The target was a DUF2794 domain-containing protein from Alphaproteobacteria.

Target sequence: MSQVSNPKKSRRPLYFTRSELGLILAAYSARVAAGEWRDYALDHLTGSAAFSIFRHTHETPVYVIEKQQRHHKERPQFILRDNKRVLCKATMVQDVINHFDKLPRLISG

Starting antibody Fv, numbered sequentially along each chain: VH: QVQLQQSGTELVMPGASVKMSCKASGYTFKRDYMHWVKQRPGQGLEWIGSIQIGNGATSHNEKFKGKATLTVDESSSTAYMQLSSLTSEDSAVYFCSRDYYTDPGMNYWGQGTSVTVSS VL: DIVLTQSPAILSVSPGERVSFSCRASQNVSVLLHWYQQRTNESPRLIIKYASQLESGIPSRFSGSGSGTDFTLSINSVESEDIADYYCQQQFDESATFGGGTKLELK

The two are predicted to dock like this:
């Protein structure tokens, strides 16, 4: 059995909590039902997690909800952006979700 | 399609312990949860606790702390619940249910394990 | 701890009637409230997610509404296959607590 000498803690990917992802998915699902969005992708990296929203598969995302946390003891920050700019930053994901009501709506027909 | 296969019926004596299993077929993800739910005859659903598949982190209904011990073997996709110090109050059907990280909610349920505590 | 209170305990209705089930949360759970159906001797079945989003394969006579603390499940024309117990369940915190249930029965 090999001996482990003073291992450093490994950094883990950042994830959305159950509540955070639930709020994101609830809002996403409502917009899918309205026909506005078709796909999403989840990415988990050291210090960040991203929920990317697509109108069509194989295109750039129309919106990204990003969770950022530089250190495990800091409050995470949530960012809503499109491909051009940051639309909203908040310390609570619900505030990013509330910004969805300000996004342009797709008129079906 | 995910299926959850639970271990068979248990007939046990008061004061004993029982360990039941819930094996998931299909894909698993570290951040998914397995929940355990109690239902006494003619009674409602009572959440016991949950375990996160990849790291074994648990949450318990306060009522079941000390009663139920949750473990998981990620390599076999099997979750376990051990009930200790059994009494007639523990006679119930026990369900496992899978809660996916990317599709939250208890979408998939095992068939239940019936435990009868007899004197 | 989040407590879910369902009322009434028993609903007795005739086929074809509209029925509503109430679930009240002890604190704000946003829309993170799900509904389950359990027929006699069966495992529970998820029917509505996020307060109002009908699961695939569930008849359109089922609907849900509410956010925050007050939630309602409705069946607009009860059929005999709908005879079951109904439970709400919150996903707002790490506890996945259920309400006490409402039994639907035919008169």
């Amino acid at each position: 059995m090999s001996q482990v000498s003073n291992p450093k803690k490994s950094r883990r990917p950042l994830y959305f909590t159950r509540s955070e992802l639930g709020l994101i998915l609830a809002a996403y699902s409502a917009r899918v039902a309205a026909g506005e969005w078709r796909d999403y992708a989840l990415d988990h990296l050291t210090g960040s997690a991203a929920f990317s929203i697509f109108r069509h598969t194989h295109e750039t995302p129309v919106y990204v909800i990003e969770k950022q946390q530089r250190h495990h003891k800091e409050r995470p920050q949530f960012i809503l952006r499109d491909n051009k700019r940051v639309l909203c930053k908040a310390t609570m994901v619900q505030d990013v979700i509330n910004h969805f009501d300000k996004l342009p709506r797709l008129i079906s027909g | 399609q995910v299926q959850l296969q639970q271990s068979g019926t248990e007939l046990v004596m008061p004061g004993a312990s029982v360990k039941m299993s819930c094996k998931a077929s299909g894909y698993t993800f570290k951040r998914d949860y397995m929940h355990w739910v109690k239902q006494r005859p003619g009674q409602g659903l009572e959440w016991i606790g949950s375990i996160q598949i990849g790291n074994g982190a648990t949450s318990h209904n306060e009522k079941f702390k000390g009663k139920a011990t949750l473990t998981v073997d990620e390599s076999s996709s099997t979750a376990y619940m051990q009930l200790s110090s059994l009494t007639s109050e523990d006679s119930a059907v026990y369900f496992c249910s899978r809660d996916y990280y990317t599709d939250p909610g208890m979408n998939y349920w095992g068939q239940g394990t019936s435990v009868t505590v007899s004197s | 701890d989040i407590v879910l209170t369902q009322s009434p305990a028993i609903l007795s209705v005739s086929p074809g009637e509209r029925v509503s089930f109430s679930c009240r949360a002890s604190q704000n759970v946003s829309v993170l409230l799900h509904w389950y159906q359990q027929r006699t001797n069966e495992s529970p079945r998820l029917i509505i997610k996020y307060a109002s989003q009908l699961e695939s394969g569930i008849p359109s006579r089922f609907s849900g509404s509410g956010s925050g603390t007050d939630f309602t499940l409705s069946i607009n024309s009860v059929e005999s296959e709908d005879i079951a117990d109904y439970y709400c369940q919150q996903q707002f915190d790490e506890s996945a607590t259920f309400g006490g249930g409402t039994k639907l029965e035919l008169k």

Nothing here was measured: all structures and outcomes are computed predictions.

The first variant combined heavy p.Tyr101His with light p.Ser30Ala. In CDR-H3, Tyr101 lay against target Tyr15, Leu21 and His44, hydrogen bonding to His44 and the Phe16 backbone, while Ser30 in CDR-L1 grazed target Leu23. Predicted association was disfavored relative to the parent sequence, and the model could not place the antibody reliably. Histidine probably lacked the reach to maintain tyrosine's contacts, although the light edit may have contributed.

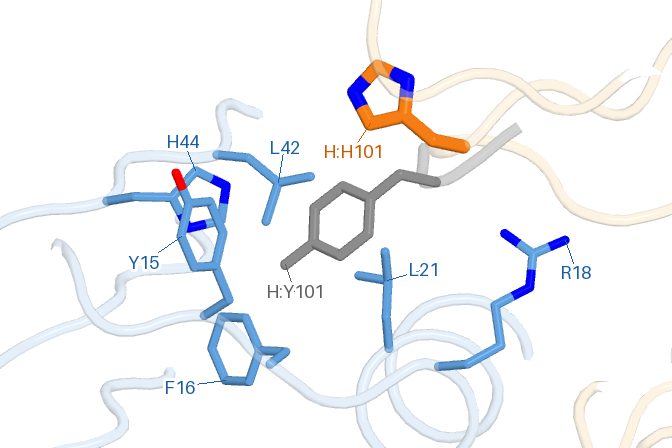
Heavy p.Tyr101His near target Tyr15, Phe16, Leu21 and His44, with the old side chain gray, the new one orange and target residues blue. Each close-up shows one of several predicted models, with close polar atoms joined by dashes; the text counts only contacts that most of the models share.

Heavy p.Tyr33Trp enlarged a CDR-H1 ring that rested on target Arg18. Our model estimated that binding was essentially unchanged. Tryptophan made no lasting contact with the target, suggesting that the original contact contributed little.

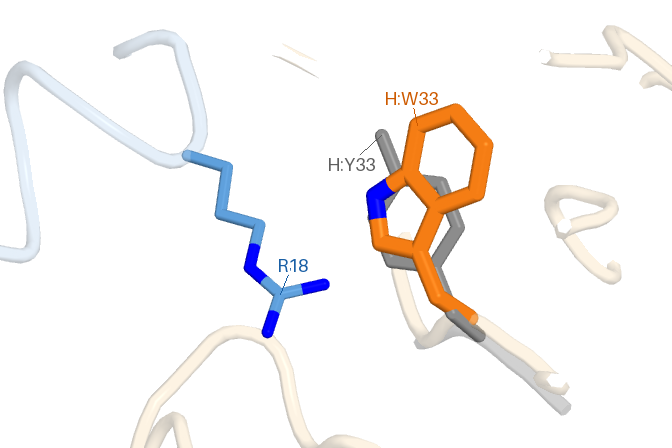
Heavy p.Tyr33Trp beside target Arg18.

Next came heavy p.Phe29Val with light p.Phe92Tyr. Phe29 in CDR-H1 had no consistent target contact, and Phe92 in CDR-L3 brushed target Ser19. The predicted effect on binding was neutral. Valine also stayed clear of the target, and tyrosine kept the faint contact, its hydroxyl apparently finding no useful partner.

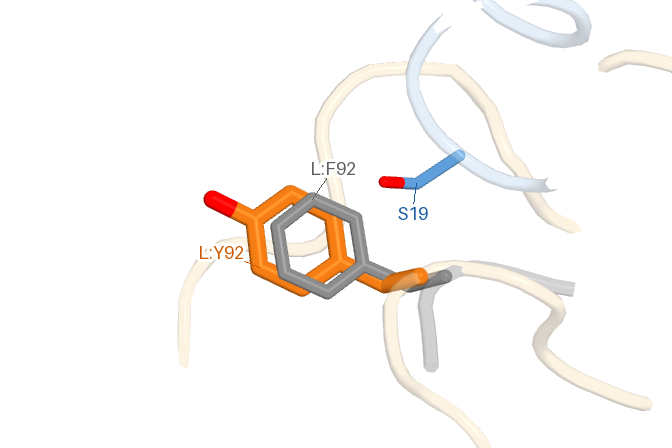
Light p.Phe92Tyr beside target Ser19.

Light p.Gln53Leu replaced a CDR-L2 residue that hydrogen bonded to the backbone of target Ala26 and leaned on Ser29. In the model, it seemed binding-neutral. Leucine retained the Ser29 contact but could not form the hydrogen bond, which was perhaps worth little at this edge of the interface.

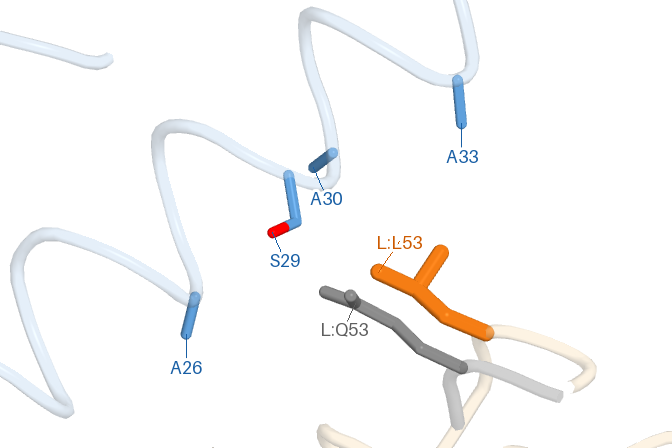
Light p.Gln53Leu with target Ala26, Ser29, Ala30 and Ala33.

Heavy p.Asp99Glu was paired with light p.Gln91Met. Asp99 in CDR-H3 formed a salt bridge with target Arg18, and Gln91 in CDR-L3 skimmed Arg18 and Gly22. The predicted result was an improvement in binding, and this variant became the parent sequence. Glutamate kept the salt bridge, methionine lightly touched Arg18, and the backbones of light Asp93 and Ser95 gained hydrogen bonds to that arginine. The longer acid may have let Arg18 settle closer to CDR-L3, but neither edit was tested alone.

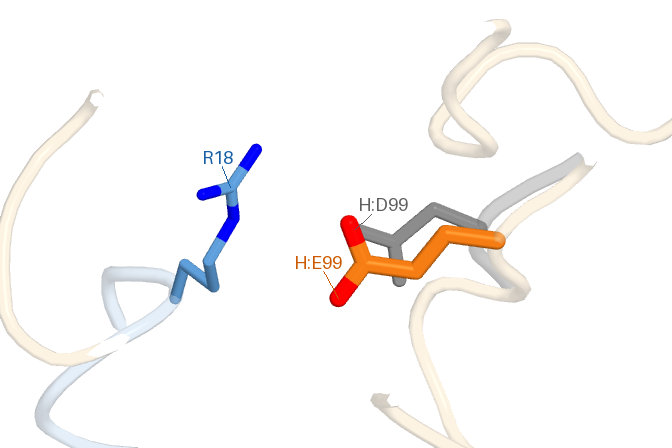
Heavy p.Asp99Glu beside target Arg18.

The following variant carried heavy p.Thr102Val and light p.Leu32Ile. By now, Thr102 in CDR-H3 only grazed target Leu21, Leu25, Tyr40 and Leu42, while Leu32 in CDR-L1 sat against Ser19, Gly22 and Leu23 on a target helix. The modelled grip was far looser than before, with no dependable binding position. Isoleucine branches closer to the backbone than leucine and may have fitted the helix poorly, though losing the threonine hydroxyl could also have mattered.

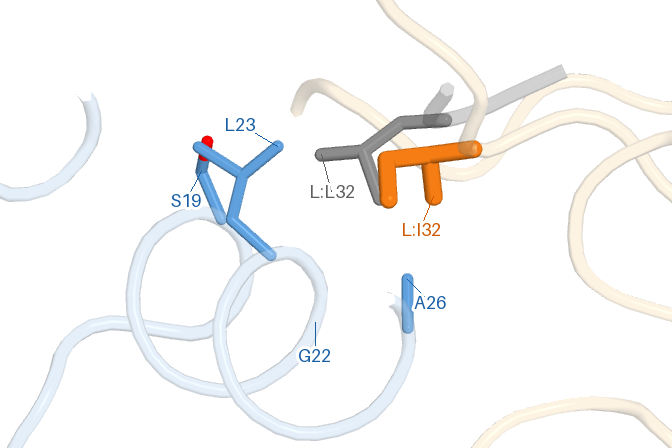
Light p.Leu32Ile with target Ser19, Gly22, Leu23 and Ala26.

Heavy p.Tyr33Arg and light p.Met91Ser changed residues that each made slight contact with target Arg18. Predicted association was on par with the parent sequence, which was retained. The new arginine put a positive charge near Arg18, and serine brushed Arg18 and Ser19. Light Gln53 lost its contact with target Ser29, and light Glu94 lost a backbone hydrogen bond to Arg18. The contacts did not explain why these changes cost so little.

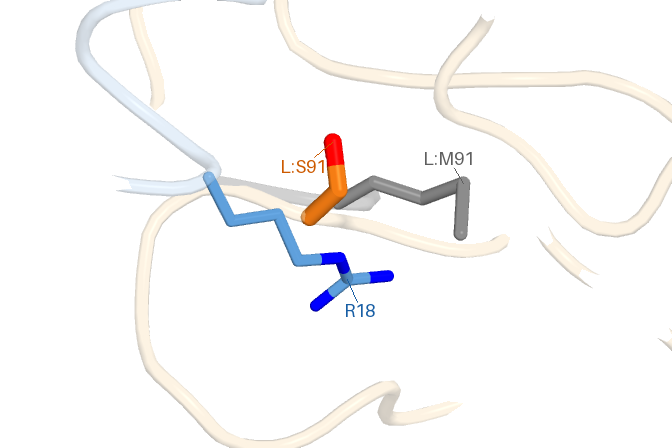
Light p.Met91Ser beside target Arg18.

Light p.Leu32Phe/p.Tyr50Phe altered neighbors on the target helix: Leu32 covered Ser19, Gly22 and Leu23, and Tyr50 in CDR-L2 covered Gly22, Leu25 and Ala26. Our model estimated that the pair sharply diminished binding, and it found no convincing arrangement for the complex. A rigid ring at position 32 may have been too bulky, while the cost of removing the Tyr50 hydroxyl could not be separated out.

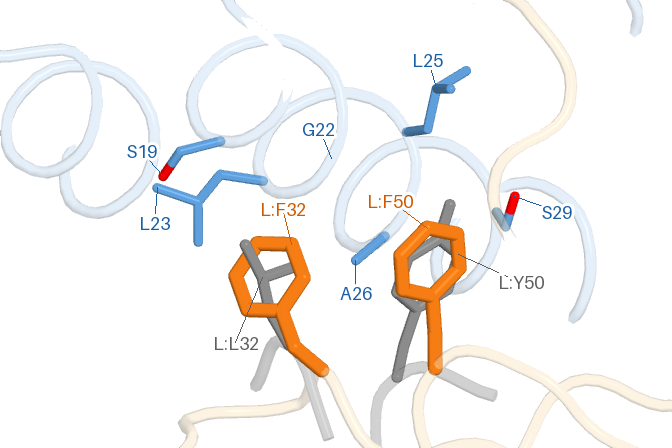
Light p.Leu32Phe/p.Tyr50Phe with target Ser19, Gly22, Leu23, Leu25, Ala26 and Ser29.

Heavy p.Arg31Lys came with light p.Phe92Met. Arg31 in CDR-H1 lay on target Tyr15, and Phe92 just reached Ser19. The computed effect on binding was neutral. Lysine preserved the Tyr15 contact and methionine skimmed target Ser19 and Gln94, while light Gln53 slipped off Ser29. Either long, positive side chain could apparently lie along the Tyr15 ring.

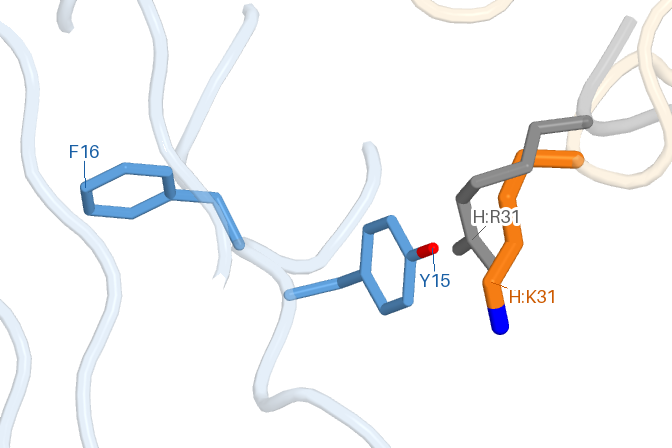
Heavy p.Arg31Lys with target Tyr15 and Phe16.

Heavy p.Pro104Asn replaced a CDR-H3 proline that pressed against target Leu25. The edit seemed to leave predicted binding where it was. Asparagine instead brushed Arg18 and Gly22, and light Gln53 again lost touch with Ser29. The proline's hydrophobic contact therefore looked dispensable.

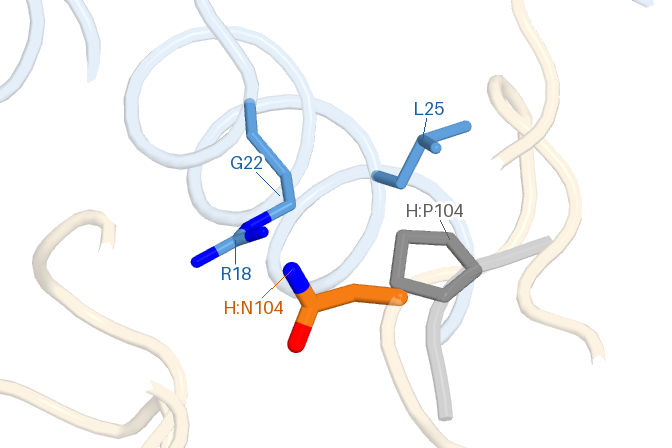
Heavy p.Pro104Asn with target Arg18, Gly22 and Leu25.

Light p.Leu32Tyr was a single edit to the leucine lying over target Ser19, Gly22 and Leu23. The predicted result was a large loss of binding, leaving the antibody's placement uncertain. This time the loss belonged to position 32 alone. Glycine lets a partner come very close to a helix, and leucine probably filled that shallow space in a way other shapes could not.

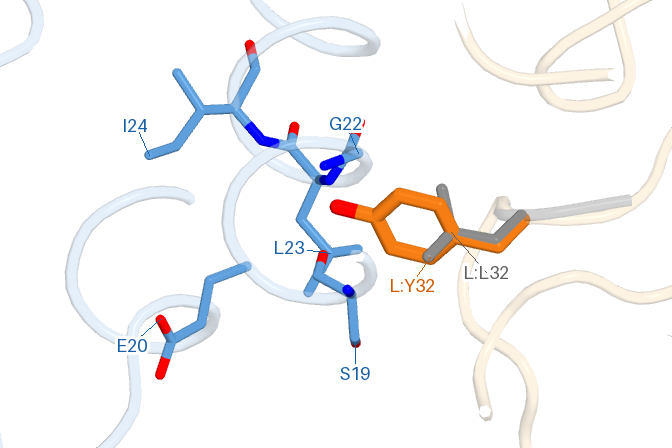
Light p.Leu32Tyr, laid onto the earlier design's pose, with target Ser19, Glu20, Gly22, Leu23 and Ile24.

Light p.Ser30Tyr was a single edit to the small CDR-L1 residue that grazed target Leu23. Its modelled grip was tighter than before, and it became the parent sequence. Tyrosine settled against Leu23 and reached target Gln94, likely covering hydrophobic surface that serine had left exposed.

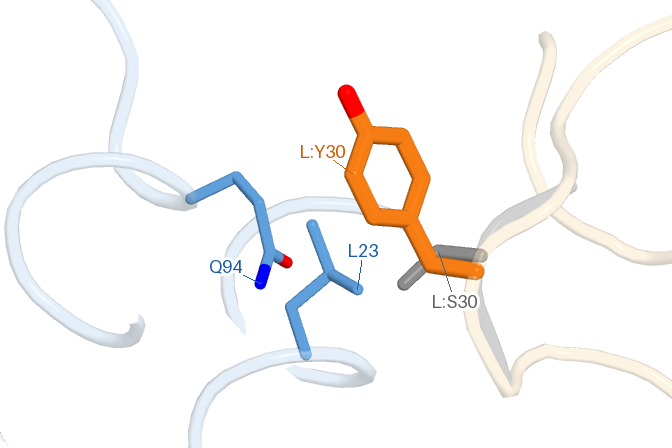
Light p.Ser30Tyr with target Leu23 and Gln94.

Heavy p.Glu99Tyr with light p.Leu32Phe changed both the salt-bridge partner of target Arg18 and the leucine over Ser19, Gly22 and Leu23. Predicted association was strongly disfavored relative to the parent sequence, and no trustworthy complex emerged. Tyrosine could not supply the negative charge, but every variant with a ring at light 32 had fared badly, so the salt bridge's own value remained unclear.

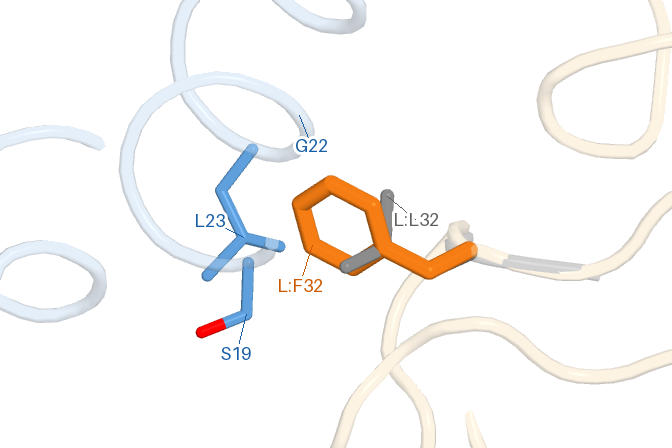
Light p.Leu32Phe, laid onto the earlier design's pose, with target Ser19, Gly22 and Leu23.

Heavy p.Asn55Ser changed a CDR-H2 residue with no regular target contact. Our model estimated no appreciable change in binding. Serine likewise made no lasting contact, presumably because the position lay outside the interface.

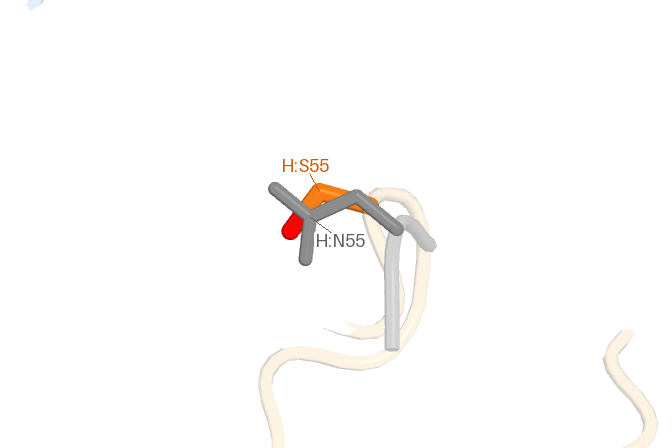
Heavy p.Asn55Ser, with no target residue close enough to be drawn.

Heavy p.Gly105Tyr and light p.Ala96Leu enlarged small residues in CDR-H3 and CDR-L3, neither of which consistently touched the target. The predicted effect on binding was an improvement, and both edits were kept. Tyrosine still made no steady contact, and leucine only brushed target Arg18. These contacts hardly explained the gain; one or both side chains may have braced the loops from within.

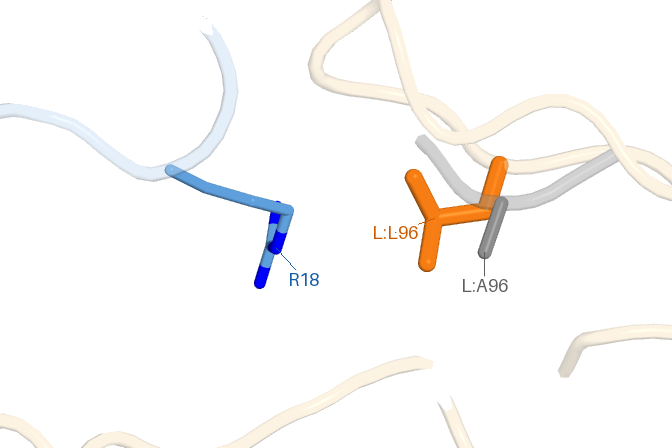
Light p.Ala96Leu beside target Arg18.

That variant was the best overall, carrying heavy p.Asp99Glu/p.Gly105Tyr and light p.Ser30Tyr/p.Gln91Met/p.Ala96Leu. It was predicted to bind far better than the starting antibody, with a confidently modelled interface.

Final sequence: VH: QVQLQQSGTELVMPGASVKMSCKASGYTFKRDYMHWVKQRPGQGLEWIGSIQIGNGATSHNEKFKGKATLTVDESSSTAYMQLSSLTSEDSAVYFCSREYYTDPYMNYWGQGTSVTVSS VL: DIVLTQSPAILSVSPGERVSFSCRASQNVYVLLHWYQQRTNESPRLIIKYASQLESGIPSRFSGSGSGTDFTLSINSVESEDIADYYCQQMFDESLTFGGGTKLELK

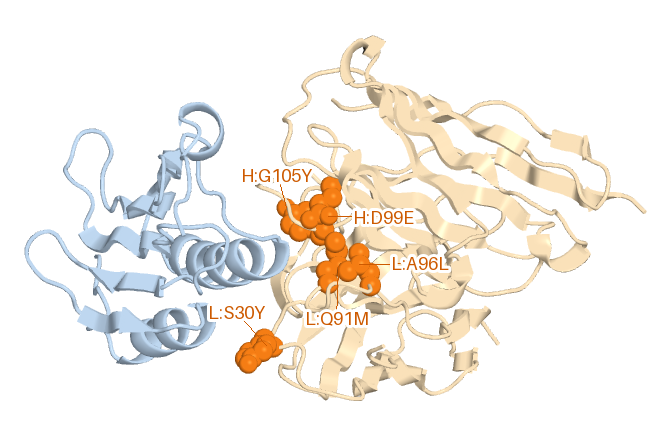
The whole final complex, with the target pale blue, the binder pale orange and side chains that differ from the start as orange spheres.

Overall, the predictions favored a close fit along the target helix from Arg18 to Ala26. They favored leucine at light 32 over Gly22 and a large aromatic residue at light 30 against Leu23 and Gln94, both supported by single edits. The best design also kept tyrosine at light 50 against Leu25 and Ala26, glutamate at heavy 99 opposite Arg18, and tyrosine at heavy 101 for packing and hydrogen bonding among Tyr15, Phe16, Leu21, Leu42 and His44. Those choices rested on paired edits, as did the larger side chains at heavy 105 and light 91 and 96.

Heavy 31, 33, 55 and 104 and light 53 and 92 tolerated the substitutions tried. The clearest thing to avoid was a ring at light 32, and the predictions also gave reason for caution with isoleucine there or with shortening heavy Tyr101.